# Designing a minibinder against SecB

The target was the protein-export chaperone SecB from Pasteurellaceae.

Target sequence: MKLFLEATNVIDLQISNEEIDNIFEYEPNIIDNRTFSIHFIFAHSHKDGISIKVKYQAIFKTEDDIDNSLLDNPFLHVNAPAIAYPFLRAYIANILLMSGYDPLMLPSINFDAEWKKRNHIQSK

Starting binder sequence: MKRSKPSSLKELEELKRAIEEDKRDFLELAKEMEVYKEDSVERMKDKLDFYLNVIDEAIRRVREQ

The predicted pose of the binder on its target:
Amino acid sequence: MKLFLEATNVIDLQISNEEIDNIFEYEPNIIDNRTFSIHFIFAHSHKDGISIKVKYQAIFKTEDDIDNSLLDNPFLHVNAPAIAYPFLRAYIANILLMSGYDPLMLPSINFDAEWKKRNHIQSK
Amino acid sequence: MKRSKPSSLKELEELKRAIEEDKRDFLELAKEMEVYKEDSVERMKDKLDFYLNVIDEAIRRVREQ
């Protein structure tokens, strides 16, 4: 499948003094016959009494027509998130730094392992 | 009274190295995925370079303290 990462967008950003539960979630969405997205939700209680929550969108364009059947393809759950995640990691570190806080260093994620774990649970 | 340093040089250098590796991996994946929109690849590379420049400035400020 031929595709490219067209854009990354911050859909929502909150930095506050409230404690929040840590969240990391991602899911693919089909937007149209040539476009899909990976949506990340990240939430973390950071040091110095602040918390950050980000909704982050990576937009991919495809050369060939796609439909909802592509949501069953591991490529959307492994390769596409792996391409987009570095942009999310860099964004979160930078927005904290530019906001006057210590940067948060997001960990490396093995999306293949994550998909296999989720697929075994959800496919049942 | 001095405040504790918000970020260590070690932490900032580790962050820089991680993003540099991510940039290399992105460019390699773009070739393997037959990315045909060179402008899109260049824009995404420039975004990562911008983030690296911000980190470099933070490193310089820490070293000047």

All structures and binding outcomes here were predicted by computation, and none was measured.

## Trial 1: Positions 43 and 48

Glutamine in place of Arg43, with valine in place of Leu48, was predicted to be unfavorable for binding. In the binder's second helix, Arg43 had hydrogen-bonded to the backbone of target Glu6, and Leu48 had rested against target Phe87. Shorter side chains may have fallen short of these partners, but the variant could not be placed reliably. The starting design remained the baseline.

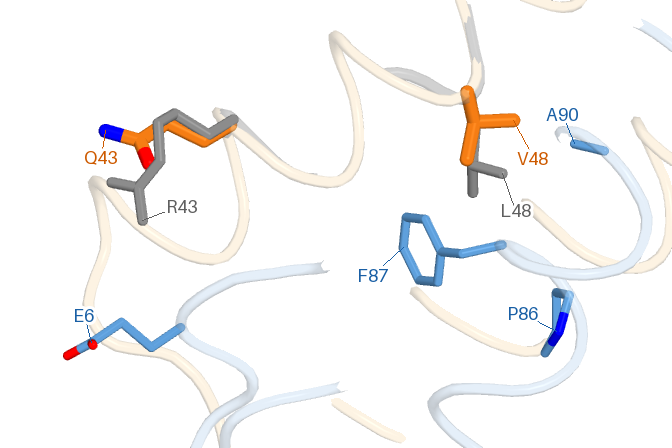
Valine at 48 and glutamine at 43 near target Glu6 and Phe87, with old side chains gray, new ones orange and target residues blue. The close-ups each come from a single predicted structure, whose polar contacts are dashed; a bond that most other predictions lack is treated as absent in the text.

## Trial 2: Position 35

Leucine in place of Val35 stabilized the modelled complex. In the loop between the binder's helices, valine had only grazed target Leu3 and Phe4. Leucine settled against Leu3, while neighboring binder Tyr36 gained contacts with target Leu3, Phe4 and Glu63. The extra reach probably helped the loop cover this hydrophobic stretch of strand. This variant became the baseline.

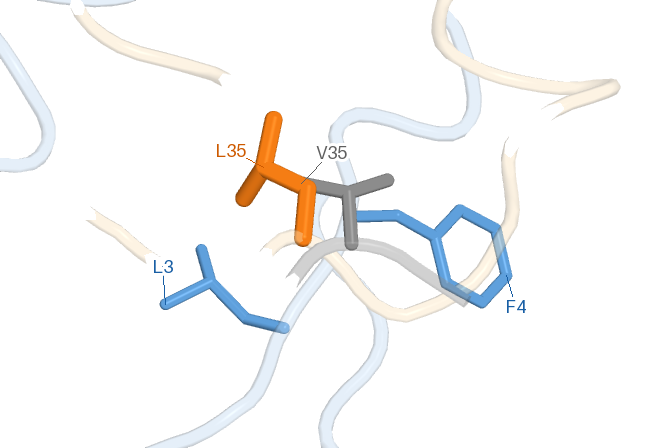
Leucine in place of Val35, beside target Leu3 and Phe4.

## Trial 3: Positions 15 and 26

With lysine in place of Leu15 and tyrosine in place of Phe26, both in the first helix, the binder was predicted to hold on more loosely than the baseline. Leu15 had contacted target Ala93 and Pro103. Lysine lost Ala93, but touched Met105 and hydrogen-bonded to the Pro103 backbone. Tyrosine kept phenylalanine's contacts with target Ile83 and Phe87. Either the charge or the hydroxyl may have been costly on these nonpolar surfaces, and neither was kept.

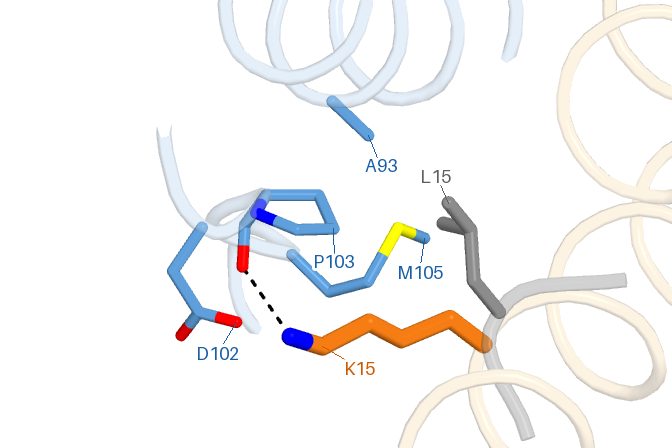
Lysine in place of Leu15, near target Ala93, Pro103 and Met105.

## Trial 4: Positions 5 and 18

For glutamate in place of Lys5 and serine in place of Ala18, predicted binding was steady. Binder position 5, in the opening loop, only brushed target Asp102 with either charge. In the first helix, serine exchanged alanine's contact with target Met105 for a hydrogen bond to target Arg89, possibly an even trade. The baseline stood.

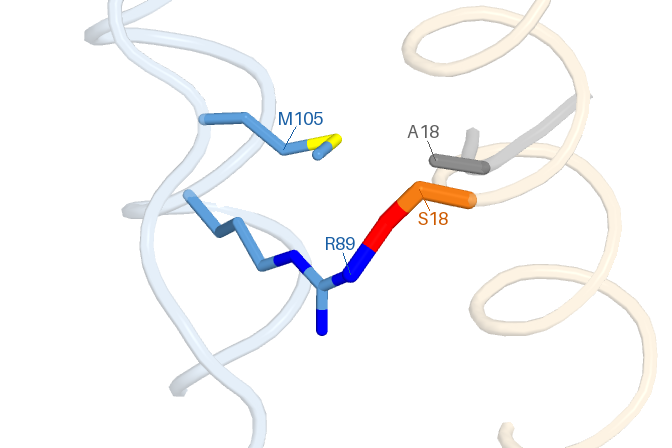
Serine in place of Ala18, with target Arg89 and Met105.

## Trial 5: Positions 36 and 37

Glutamine in place of Tyr36, with proline in place of Lys37, was computed to be neutral for binding. From the connecting loop, tyrosine had lain across target Lys2, Leu3, Phe4, Thr62 and Glu63, whereas glutamine just reached Phe4. Proline preserved lysine's contact with Phe4. The tyrosine's broad footprint apparently counted for little, unless proline made up for its loss. Neither mutation was carried forward.

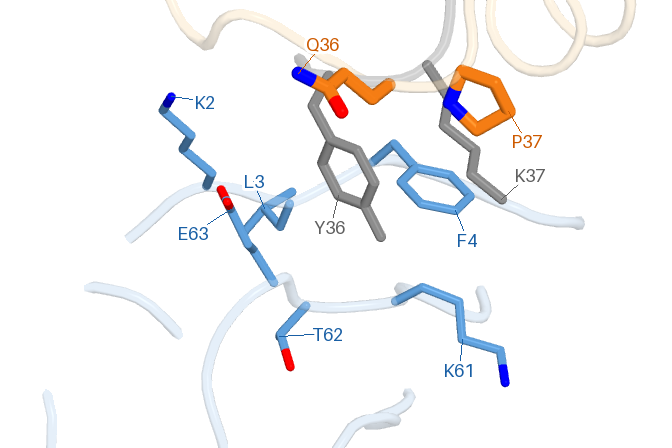
Glutamine at 36 and proline at 37, near target Lys2, Leu3, Phe4, Thr62 and Glu63.

## Trial 6: Positions 22, 35 and 37

Valine in place of Asp22, methionine in place of Leu35 and isoleucine in place of Lys37 greatly destabilized the predicted complex. In the first helix, Asp22 had touched target Pro86 and formed a salt bridge with Arg89, while the loop residues had contacted target Leu3 and Phe4. Valine cannot pair with arginine, making it a plausible culprit, but the variant had no dependable bound structure to examine. All three were dropped.

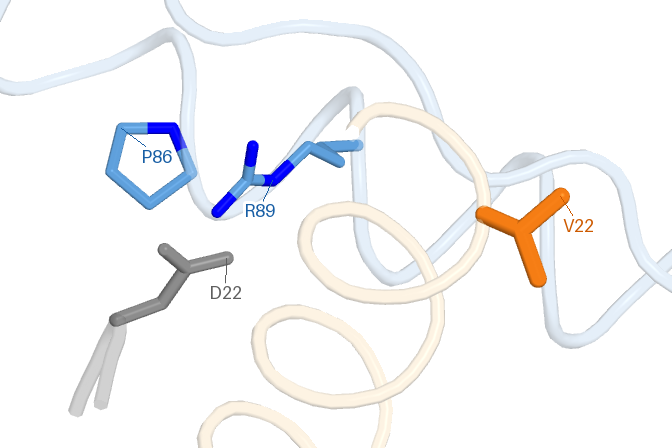
Valine in place of Asp22 near target Pro86 and Arg89, with the variant overlaid on the earlier pose.

## Trial 7: Positions 15 and 33

With isoleucine in place of Leu15 and glutamine in place of Met33, the binder was expected to grip more tightly than the baseline. Isoleucine kept target Pro103 and traded Ala93 for Met105, as lysine had, but without bringing a charge. At the end of the first helix, glutamine gave up methionine's contacts with target Leu3, Phe75 and Ile83 and only skimmed Lys2. The contacts did not readily explain the gain. Both mutations entered the baseline.

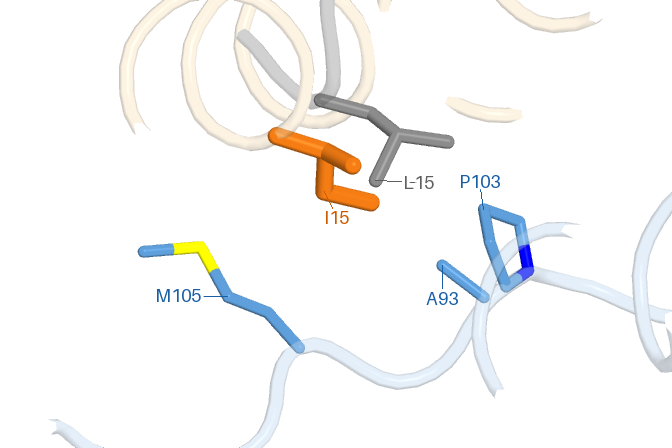
Isoleucine in place of Leu15, with target Ala93, Pro103 and Met105.

## Trial 8: Positions 40 and 55

For alanine in place of Ser40 and leucine in place of Ile55, both in the second helix, computed binding held steady. Alanine lost serine's contact with target Phe4 and its hydrogen bond to the target Leu5 backbone, suggesting that these were dispensable. Position 55 stayed at the fringe of target Asn94 and Leu97. The baseline was retained.

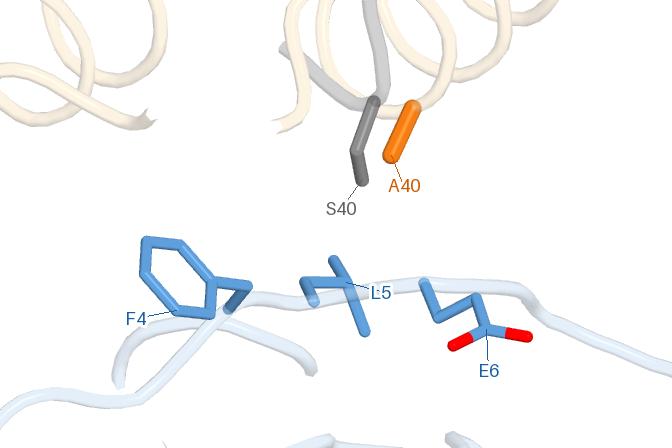
Alanine in place of Ser40, beside target Phe4, Leu5 and Glu6.

## Trial 9: Position 33

Tyrosine in place of Gln33 was unfavorable for predicted binding. Both residues made only glancing contact with target Lys2, but binder Tyr36 now lost target Lys2, Leu3 and Phe4. The bulky ring may have disturbed the adjoining loop, although Tyr36 had shed contacts without penalty in other trials. Glutamine stayed.

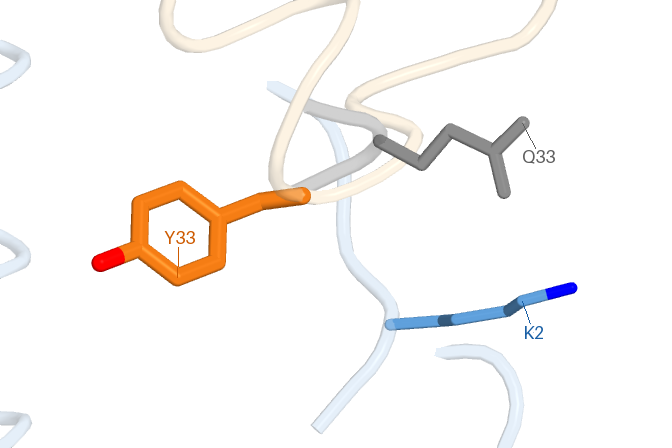
Tyrosine in place of Gln33, near target Lys2.

## Trial 10: Positions 4 and 26

Tyrosine in place of Ser4, with glutamine in place of Phe26, strongly destabilized the modelled complex. In the opening loop, tyrosine made a faint new contact with target Leu97. Glutamine replaced the ring's packing on target Ile83 and Phe87 with a hydrogen bond to the Ile83 backbone. Losing that hydrophobic cover was the likelier cause, since a polar amide is a poor substitute for it. Both were discarded.

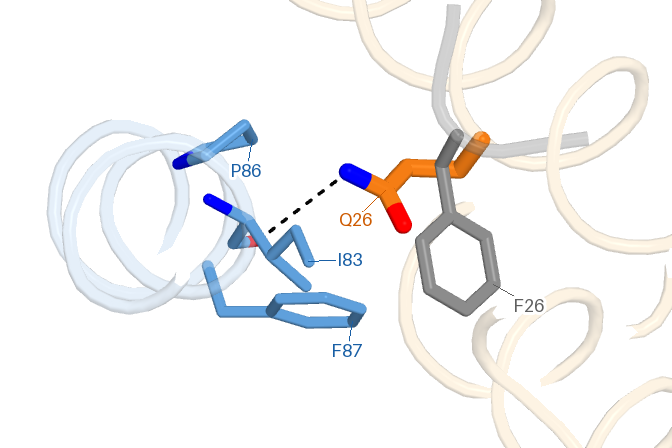
Glutamine in place of Phe26, with target Ile83, Pro86 and Phe87.

## Trial 11: Position 58

With glycine in place of Ala58, the binder was predicted to hold on about as tightly as the baseline. Removing this methyl group, late in the second helix, ended its contact with target Leu97. That contact seemed to contribute little, and the baseline kept alanine.

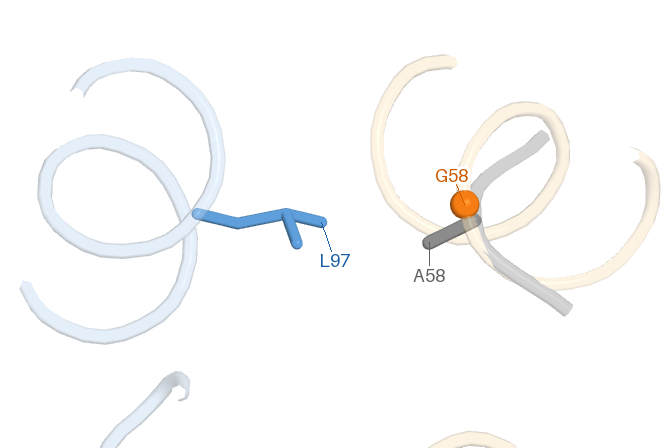
Glycine in place of Ala58, near target Leu97.

## Trial 12: Positions 11 and 28

For asparagine in place of Glu11 and alanine in place of Glu28, both in the first helix, predicted binding was higher. Glu11 had sat close to the like charge of target Asp102. Asparagine removed that charge and hydrogen-bonded to the target Pro103 backbone. Elsewhere, binder Ile19 gained target Met105, and binder Arg43 formed a salt bridge with target Glu6. Position 28 had no lasting target contact in either form, so position 11 was the more plausible source of the gain. Both joined the baseline.

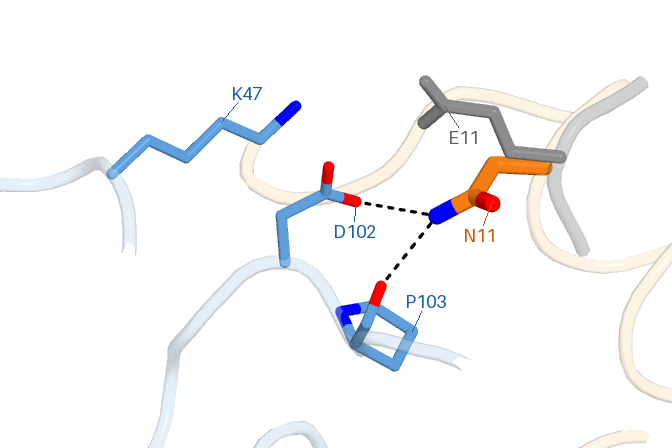
Asparagine in place of Glu11, with target Lys47, Asp102 and Pro103.

## Trial 13: Positions 11, 19 and 40

Glutamate in place of Asn11, valine in place of Ile19 and alanine in place of Ser40 were together predicted to be unfavorable for binding. Glutamate formed a salt bridge with target Lys47, but lost the Pro103 hydrogen bond and again lay near Asp102. In the first helix, the shorter valine kept target Ala90 but lost Met105. Position 40 still only grazed target Leu5 and Glu6, so the other mutations were likelier causes. None was kept.

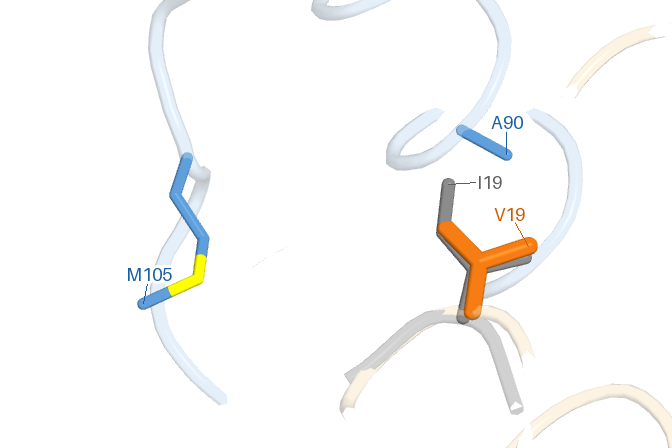
Valine in place of Ile19, with target Ala90 and Met105.

## Trial 14: Positions 37 and 43

Isoleucine in place of Lys37, with proline in place of Arg43, destabilized the computed complex. Isoleucine added a light touch on target Phe4. Proline lost both arginine's salt bridge with target Glu6 and its hydrogen bond to that residue's backbone, and may also have strained the helix. This pointed to Arg43, although isoleucine at 37 had also appeared in a weaker design before. The baseline was unchanged.

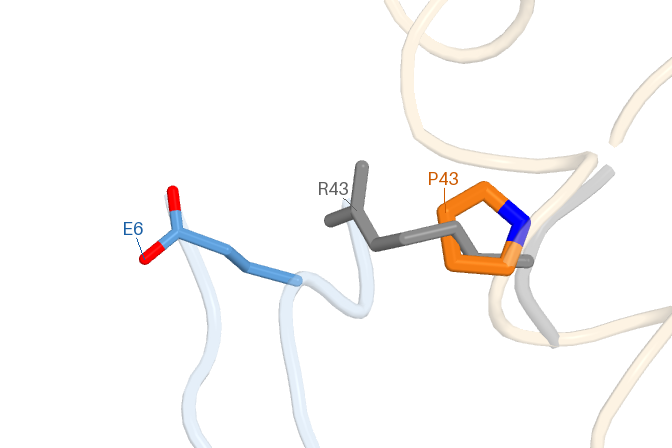
Proline in place of Arg43, near target Glu6.

## Trial 15: Positions 7 and 37

With alanine in place of Ser7 and glutamate in place of Lys37, the binder was expected to hold on about as firmly as the baseline. Neither residue at position 7 had a consistent target contact. Glutamate picked up target Phe4, and binder Leu35 and Ser40 also gained contacts on that strand, with no evident benefit. Neither mutation was adopted.

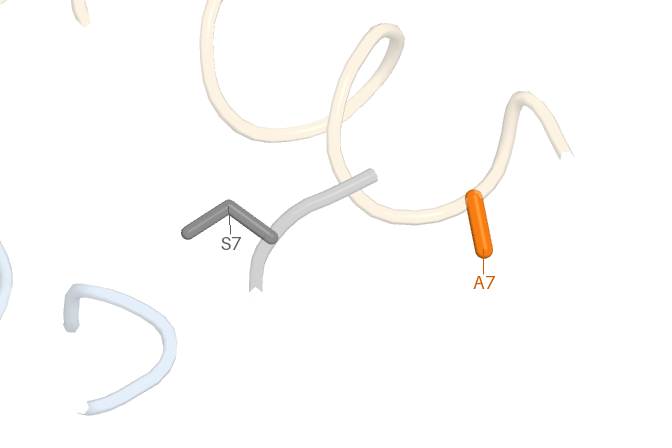
Alanine in place of Ser7, with the old binder overlaid on the new pose and no target residue close enough to draw.

## Trial 16: Positions 18, 35 and 51

For valine in place of Ala18, isoleucine in place of Leu35 and histidine in place of Tyr51, modelled binding was higher. Valine kept target Met105, and isoleucine sat against target Phe4, which leucine had only brushed. In the second helix, histidine retained tyrosine's contacts with target Ala90 and Tyr91 and its backbone hydrogen bond to Asn94, while adding a side-chain hydrogen bond to Asn94. A smaller polar ring may suit this partly polar site, though the credit could not be divided. All three entered the baseline.

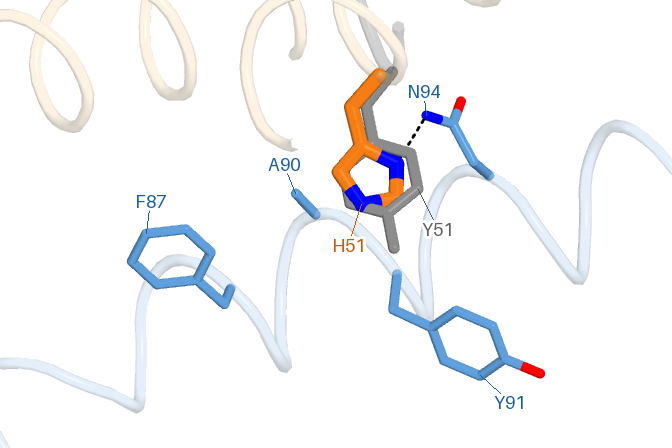
Histidine in place of Tyr51, with target Phe87, Ala90, Tyr91 and Asn94.

## Trial 17: Positions 11 and 48

Tyrosine in place of Asn11, with valine in place of Leu48, was predicted to be highly unfavorable for binding. Asparagine's hydrogen bonds to target Asp102 and the Pro103 backbone gave way to packing on Pro103 and a hydrogen bond to the Met105 backbone. Valine still touched target Phe87, but binder Ile35 and Glu38 lost target Phe4. Tyrosine may have fitted poorly, or valine, which is smaller and less suited to helices, may have loosened the binder as it possibly had in trial 1. Both were dropped.

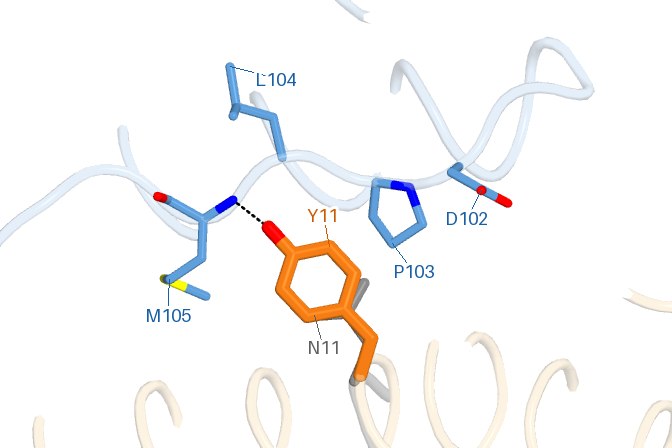
Tyrosine in place of Asn11, near target Asp102, Pro103 and Met105.

## What the predictions favored

The best design came from trial 16 and was predicted to bind far better than the start, with a confidently modelled interface. It differed from the start by Asn11, Ile15, Val18, Ala28, Gln33, Ile35 and His51.

Final binder sequence: MKRSKPSSLKNLEEIKRVIEEDKRDFLALAKEQEIYKEDSVERMKDKLDFHLNVIDEAIRRVREQ

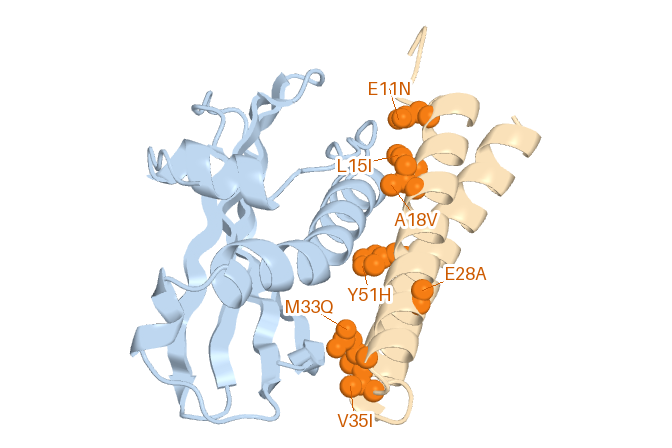
The final complex, with the target pale blue, the binder pale orange and side chains that differ from the start as orange spheres.

The predictions favored hydrophobic cover for the target's helical face and nearby loop. Binder Phe26 lay on target Ile83 and Phe87, binder Met44 and Leu48 also met Phe87, and binder Ile15, Val18 and Ile19 gathered around target Met105. At binder position 35, leucine or isoleucine suited the strand carrying target Leu3 and Phe4.

They also favored matched polar partners: a small neutral amide at binder position 11 for target Asp102 and the Pro103 backbone, aspartate at 22 for target Arg89, arginine at 43 for target Glu6, and histidine at 51 for target Asn94. Binder positions 5, 36, 40, 55 and 58 tolerated the substitutions tried.

The changes to avoid were a negative charge or bulky ring at binder position 11, added charge or polarity at 15 and 26, shorter side chains at 19 and 48, and loss of either salt bridge. Those warnings rested on mutations made in combination, whereas tyrosine at 33 lowered predicted binding on its own.